The target was hydroxyacylglutathione hydrolase from Rhizopus, in a sequence that may represent one domain of the enzyme. Its binding site comprised a β-strand available for backbone pairing, neighbouring hydrophobic side chains, and loops rich in aspartate.

Target sequence: MIVKPVPCLQDNYAYLLLDQASKKAAVVDPVEPDNVFKALESYPDYTLSMILTTHHHYDHAGGNAKLLSKLSVPCYGGSNQVKAVTNVIKANETIRLGNIQIRALATAGHTMDHICYFAQENDDHAVFTGDW

Starting minibinder, 66 residues: MRSTFIIAFPKFKKANFKKIIKPFLEELPEEKREKYEKIIEKFLEEGPESSDEYYVDGGYIEFFAN

Modelled complex:
Amino acid sequence: MIVKPVPCLQDNYAYLLLDQASKKAAVVDPVEPDNVFKALESYPDYTLSMILTTHHHYDHAGGNAKLLSKLSVPCYGGSNQVKAVTNVIKANETIRLGNIQIRALATAGHTMDHICYFAQENDDHAVFTGDW
Amino acid sequence: MRSTFIIAFPKFKKANFKKIIKPFLEELPEEKREKYEKIIEKFLEEGPESSDEYYVDGGYIEFFAN
């Protein structure tokens, strides 16, 4: 799997999670969708297939509606407060991105709906912590 | 046998790093967890650059365990 940070705003990041086998991508917290699409120009054979949202604050969820206006993909988040969420995900629920398994970890503390996404492909792991 | 453990933490703070990552380390097999704990202690003591065991970029850290 490949993880690519995408600088957004002054001091924040979206992330691309890329499955090399399926050429599918997930994006984490795409607050500035144009920055995400520009980063995807380096991966022209990949298809963006889902949004993963760590929590409802603007600097994480604020770009979801704009991204979805350009692409129809599932938008995951921990509650209906997440802007433009289509799939509310619960603690320990899993999503697949090709060969990558993504598990939602309920990490309340920053917000009540905060989710960390814990990705695994074989022995390789990545965690997308948001502001937790 | 080489594995990677990536922490995508947008607003990284060194002081709280061990506390924040502990629950994720506990999700790993014990032998991998112990290897990563040693590498992370080295990262915290020696700083973010010049290691074969970790790579640091803006918004993320990648740890390598053999």
């Amino acid at each position: 799997m490949i993880v690519k940070p995408v600088p957004c705003l002054q001091d924040n990041y979206a992330y691309l999670l890329l499955d090399q086998a399926s050429k599918k991508a997930a994006v984490v917290d795409p607050v500035e969708p144009d920055n995400v699409f520009k980063a995807l120009e380096s991966y022209p054979d990949y298809t963006l297939s889902m949004i993963l949202t760590t929590h409802h604050h603007y600097d994480h969820a604020g770009g979801n509606a704009k991204l979805l206006s350009k692409l129809s993909v599932p938008c995951y988040g921990g509650s209906n407060q997440v802007k433009a969420v289509t799939n509310v995900i619960k603690a320990n629920e899993t999503i697949r991105l090709g060969n990558i398994q993504i598990r939602a970890l309920a990490t309340a503390g920053h917000t009540m709906d905060h989710i960390c996404y814990f990705a695994q492909e074989n022995d390789d792991h990545a965690v997308f912590t948001g502001d937790w | 046998m080489r594995s990677t453990f990536i922490i995508a933490f947008p607003k990284f703070k060194k002081a709280n790093f061990k506390k924040i990552i502990k629950p994720f380390l506990e999700e790993l097999p014990e032998e991998k967890r112990e290897k990563y704990e040693k590498i992370i202690e080295k990262f915290l003591e020696e700083g973010p650059e010049s290691s074969d065991e970790y790579y640091v970029d803006g918004g993320y850290i990648e740890f390598f365990a053999n």

All structures and outcomes were computed, and none was tested by experiment.

In the starting model, the binder's first strand paired with target His125, Val127 and Thr129 through Thr4, Ile6 and Ala8. In the following loop, binder Pro10 lay against target Tyr15 and Gly130, and Lys11 formed a salt bridge with target Asp59. The binder's first helix set Phe24 against target Leu105, Cys116, Val127 and Trp132, while Tyr60 in its third strand covered target Val3 and Pro5.

With T4S/P23K, recognition of the target was predicted to remain about the same. Binder Ser4 retained threonine's hydroxyl and its hydrogen bonds to target Asp124 and His125, suggesting that the methyl group was dispensable. In the helix, Lys23 rested against target Trp132 as proline had. The edits were not kept.

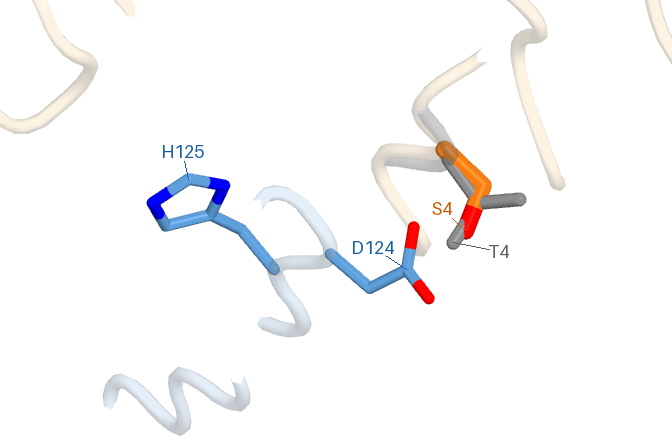
T4S beside target Asp124 and His125, with the old side chain in gray, the new one in orange and target residues in blue. In every panel, a dashed line is a polar contact in that particular model; the description keeps to bonds found in a majority of the models.

F5E/I6P was modelled as a strongly affinity-reducing change. Binder Phe5 had contacted target His125, while Ile6 had touched target Val3 and Ala126 and paired with the target strand. The variant could not be placed reliably. Proline lacks an amide hydrogen and probably interrupted the pairing, although the glutamate may also have contributed.

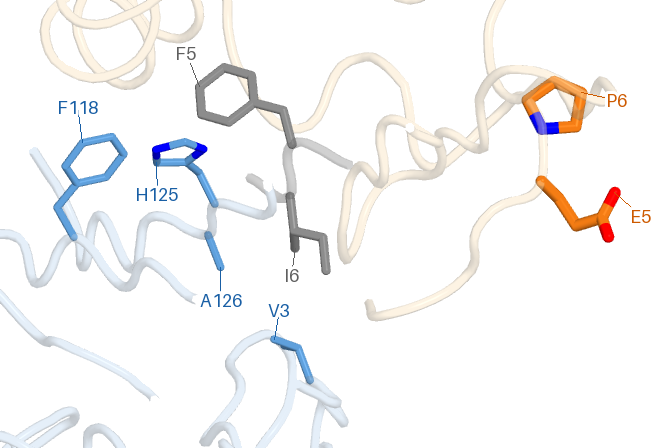
F5E/I6P overlaid on the earlier pose, with target Val3, Phe118, His125 and Ala126.

Predicted affinity after S3V/P10I/K11E stood far below that of the starting design. No dependable pose emerged. Charge reversal at binder position 11 would be expected to repel target Asp59, but this could not be separated from the loss of Pro10 or of Ser3, which had lain against target Asp123.

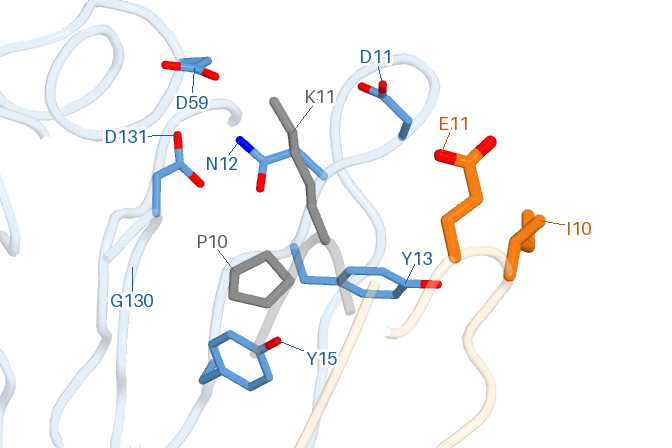
P10I/K11E overlaid on the earlier pose, with target Asp11, Tyr15, Asp59 and Gly130.

When T4S/E27R/L28A was introduced, computed recognition was essentially unaltered. Binder Ser4 preserved the strand pairing. Arg27 in the helix still met target Phe118, but placed a like charge near target Arg103, where glutamate had formed a salt bridge. Ala28 largely lost leucine's contact with target His125. These interactions may have been dispensable, or offset by new contacts from binder Phe5 and Phe24 to target Phe118. The starting design was retained.

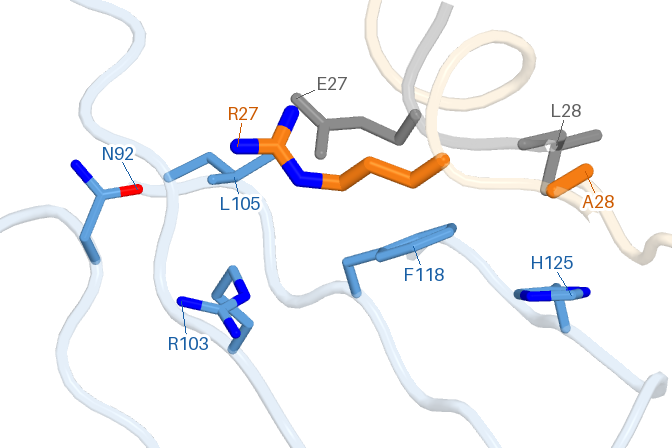
E27R/L28A near target Arg103, Leu105, Phe118 and His125.

In the modelled complex, T4L/F9W/L28H greatly reduced affinity. The edits removed the binder hydroxyl beside target Asp124, enlarged a loop residue that had only grazed target Tyr15, Thr129 and Gly130, and put a polar ring in place of the leucine against target His125. Without a reliable pose, the cause remained unresolved.

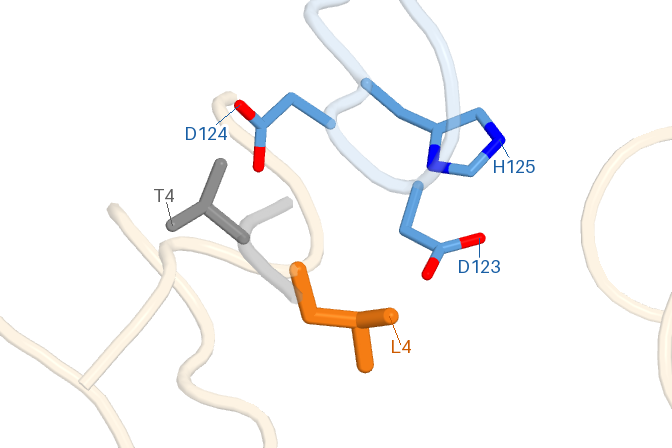
T4L beside target Asp123, Asp124 and His125.

Affinity after P10Y/K11L/Y60R was predicted to fall far below that of the best design so far. The binder's placement was uncertain. Leu11 could not form the salt bridge to target Asp59, Tyr10 replaced a compact, rigid loop residue, and Arg60 would bring a charge to nonpolar target Val3 and Pro5. Any of these could have mattered.

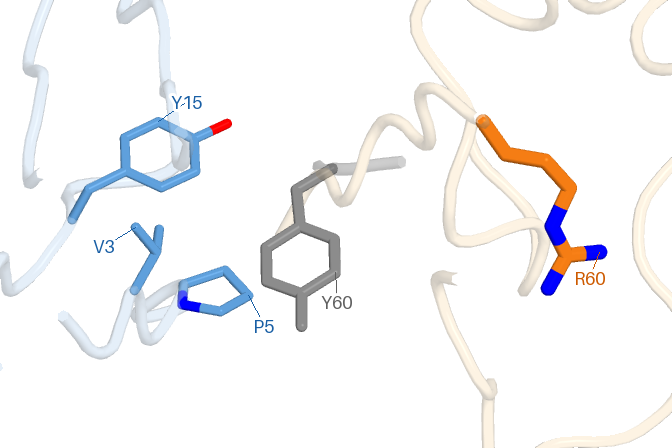
Y60R overlaid on the earlier pose, with target Val3, Pro5 and Tyr15.

With T4P/F5I/A8E, predicted recognition deteriorated sharply. All three edits lay in the binder's pairing strand, and no clear binding mode remained. Pro4 removed a backbone donor, Ile5 removed the ring beside target His125, and Glu8 probably fitted poorly where a methyl group had nestled against target Tyr15 and Phe128.

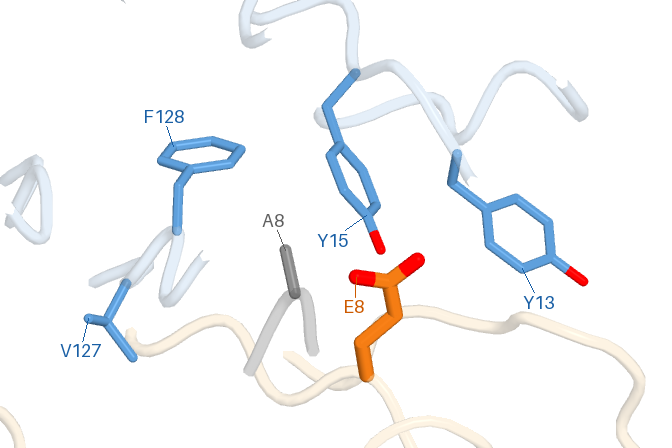
A8E overlaid on the earlier pose, with target Tyr13, Tyr15, Val127 and Phe128.

The I20E/D57V/G58M variant was computed to be strongly affinity-reducing. Binder Ile20 had only brushed target Trp132, Gly58 had skimmed target Pro5 and Tyr13, and Asp57 had no stable partner, so the old contacts did not explain why the pose became uncertain. Charging a hydrophobic helix position or replacing a loop glycine may have disturbed the binder's own fold.

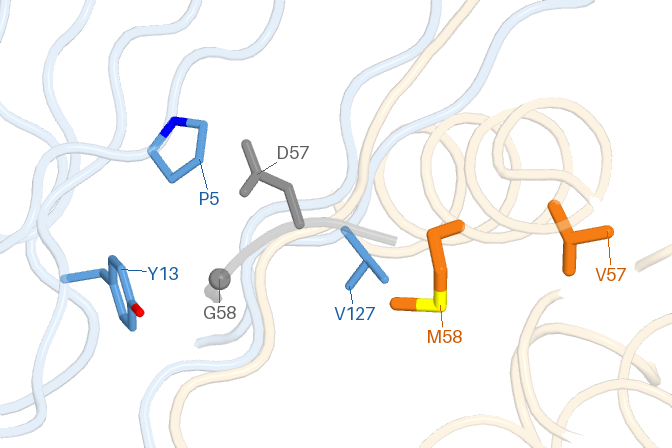
D57V/G58M overlaid on the earlier pose, with target Pro5, Tyr13 and Val127.

Modelled affinity after P10R/K11R stood below that of the starting design. Binder Arg10 gave up proline's packing against target Tyr15 and Gly130 for salt bridges with target Asp11, Asp59 and Asp131, while Arg11 switched from target Asp59 to Asp11. The added charge pairs may not have repaid the cost of desolvating and ordering long, flexible side chains.

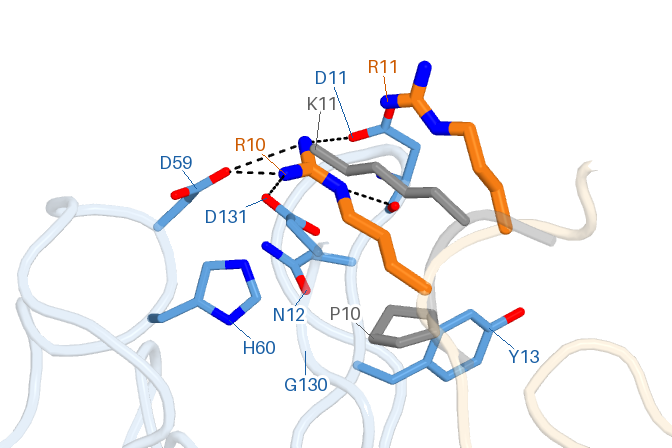
P10R/K11R among target Asp11, Asn12, Asp59 and Asp131.

Following F9L/E27F/Y60F, recognition was predicted to deteriorate. Binder Leu9 gained a backbone hydrogen bond to target Tyr15, and Phe60 extended its packing to the same residue. Phe27 lay against target Leu105 and Phe118 but gave up the salt bridge to Arg103. Elsewhere, binder Ala8 lost a hydrogen bond to target Thr129 and Pro10 left target Tyr15, losses that may have outweighed the gains.

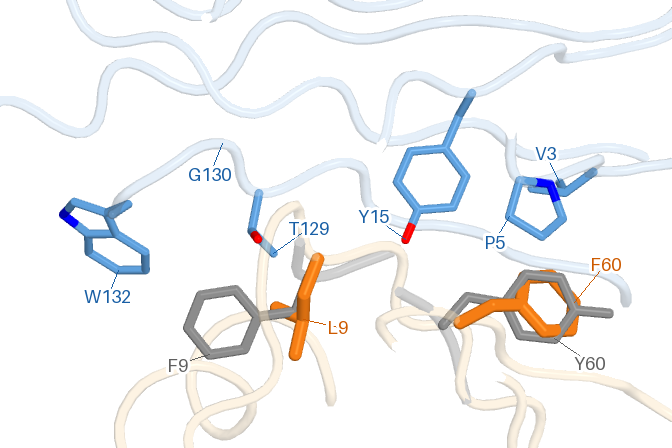
F9L/Y60F with target Val3, Pro5, Tyr15 and Thr129.

P10S/P23L was an affinity-reducing change in the predicted complex. Binder Ser10 made backbone hydrogen bonds with target Tyr13 and Gly130 but lacked proline's contact with Tyr15. Leu23 kept the contact with target Trp132, which binder Phe24 lost. As with arginine, new polar bonds at position 10 seemed a poor exchange for the proline ring, although the helix edit could have shared the blame.

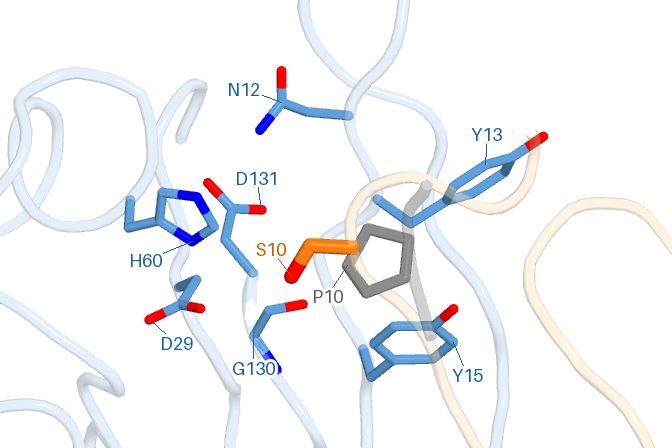
P10S near target Tyr13, Tyr15 and Gly130.

Predicted affinity after F9V/D57E stood above that of the starting design. Binder Val9 formed a backbone hydrogen bond to target Tyr15, which phenylalanine had scarcely reached. Glu57 in the second strand came into light contact with target Pro5, and binder Phe24 gained target Phe118. The smaller, branched valine may have helped the loop settle, but the hydrogen bond alone was insufficient, having also appeared in poorer designs. Both edits were carried forward.

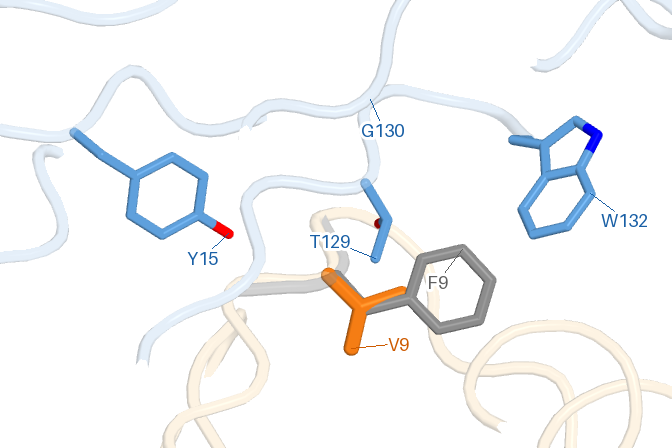
F9V near target Tyr15, Thr129, Gly130 and Trp132.

When S3T/T4S/I6H was added, computed recognition improved. Binder His6 preserved isoleucine's backbone pairing and contacts with target Val3 and Ala126, and its ring also reached target Met1. Thr3 stayed against target Asp123, Ser4 kept its backbone bonds but lost the side-chain bond to target Asp124, and binder Glu57 settled against target Pro5. The wider packing offered a plausible explanation, though no edit was isolated. This became the best design so far.

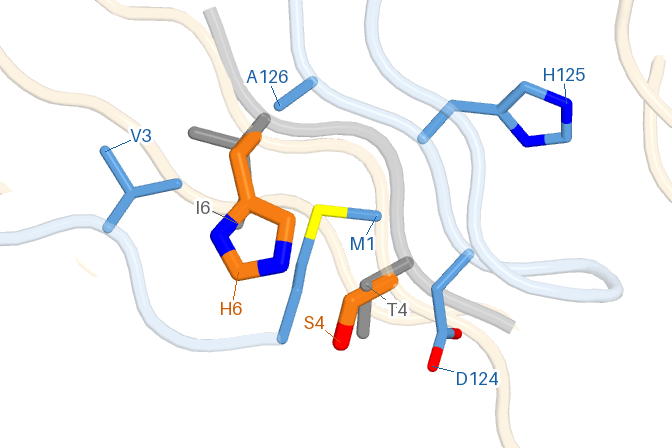
T4S/I6H with target Met1, Val3, Asp124, His125 and Ala126.

On this background, T3H/S4P/F5H was predicted to be strongly affinity-reducing. Binder His3 and His5 gained hydrogen bonds to target Asp124 and His125, respectively, but Pro4 lost the backbone bonds to both. Position 5 also lost contact with target Val127, and binder Val9 its bond to target Tyr15. Side-chain bonds apparently could not replace strand pairing.

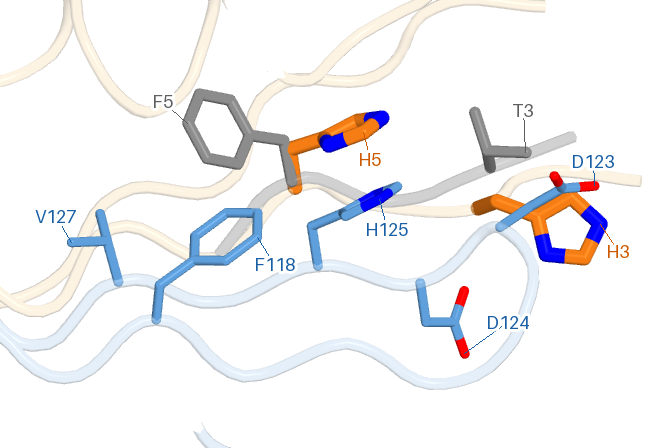
T3H/F5H with target Phe118, Asp123, Asp124, His125 and Val127.

Computed affinity after P10M/N16M lay far below that of the best design so far. Binder Met10 reached target Asn12, Tyr13, His60 and Asp131 and bonded to the Gly130 backbone, but no longer lay against Tyr15. Met16 lost asparagine's faint contact with target Trp132. The broader contacts did not account for the decline, which may have reflected a loop no longer constrained by proline.

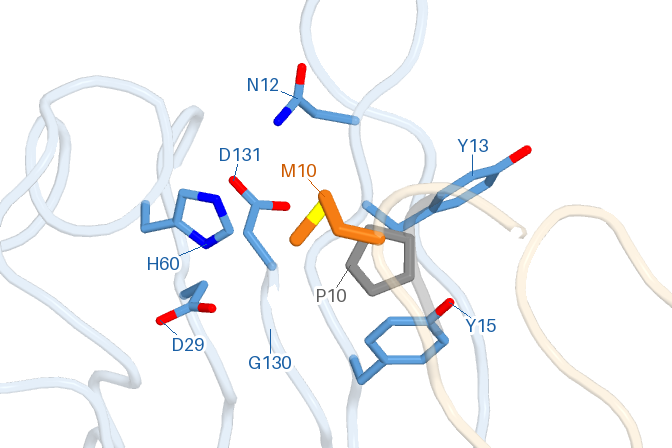
P10M among target Asn12, Tyr13, Tyr15, His60, Gly130 and Asp131.

With S4R/I7F/Y60W, recognition was predicted to deteriorate greatly. Binder Arg4 kept serine's backbone bonds, Phe7 retained target Val127 and added Thr129, and Trp60 still covered target Val3 and Pro5. Binder Glu57 lost its contact with Pro5, but the contacts otherwise explained little. The bulkier side chains may have strained the fit, and none was kept.

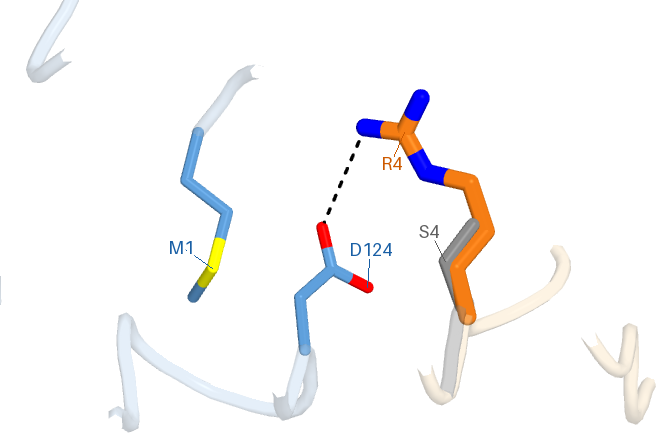
S4R beside target Met1 and Asp124.

The best design overall carried S3T/T4S/I6H/F9V/D57E. Its interface was modelled with confidence, and it was predicted to bind far better than the starting design.

Final sequence: MRTSFHIAVPKFKKANFKKIIKPFLEELPEEKREKYEKIIEKFLEEGPESSDEYYVEGGYIEFFAN

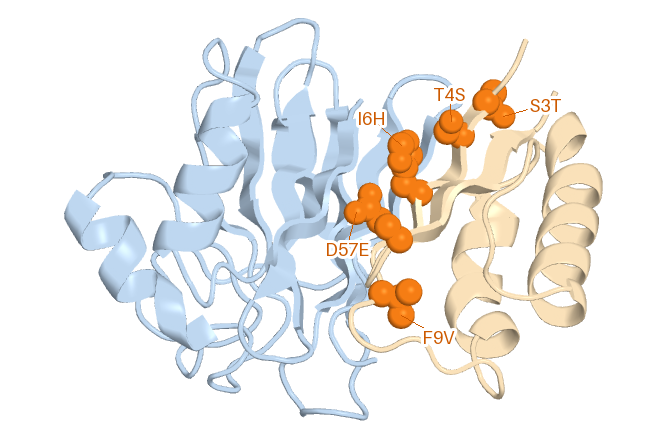
The final complex, with the target in pale blue, the binder in pale orange and side chains that differ from the start as orange spheres.

For this target, the predictions favored a binder strand paired through positions 4, 6 and 8 with target His125, Val127 and Thr129. The preferred side chains were serine or threonine at 4, histidine or isoleucine at 6 against target Val3 and Ala126, and alanine at 8. In the binder's loop, the best models had a compact valine at 9, proline at 10 against target Tyr15, and lysine at 11 facing target Asp59. They retained aromatic packing from binder Phe5, Phe24 and Tyr60, with Glu57 beside target Pro5, whereas positions 23, 27 and 28 tolerated some change.

The predictions disfavored proline within the pairing strand, bulky residues at position 4, and every design that replaced Pro10, Lys11 or Tyr60. Because edits always came in groups, these preferences remained inferences, but they pointed to preserving backbone pairing and loop shape ahead of adding salt bridges or bulk.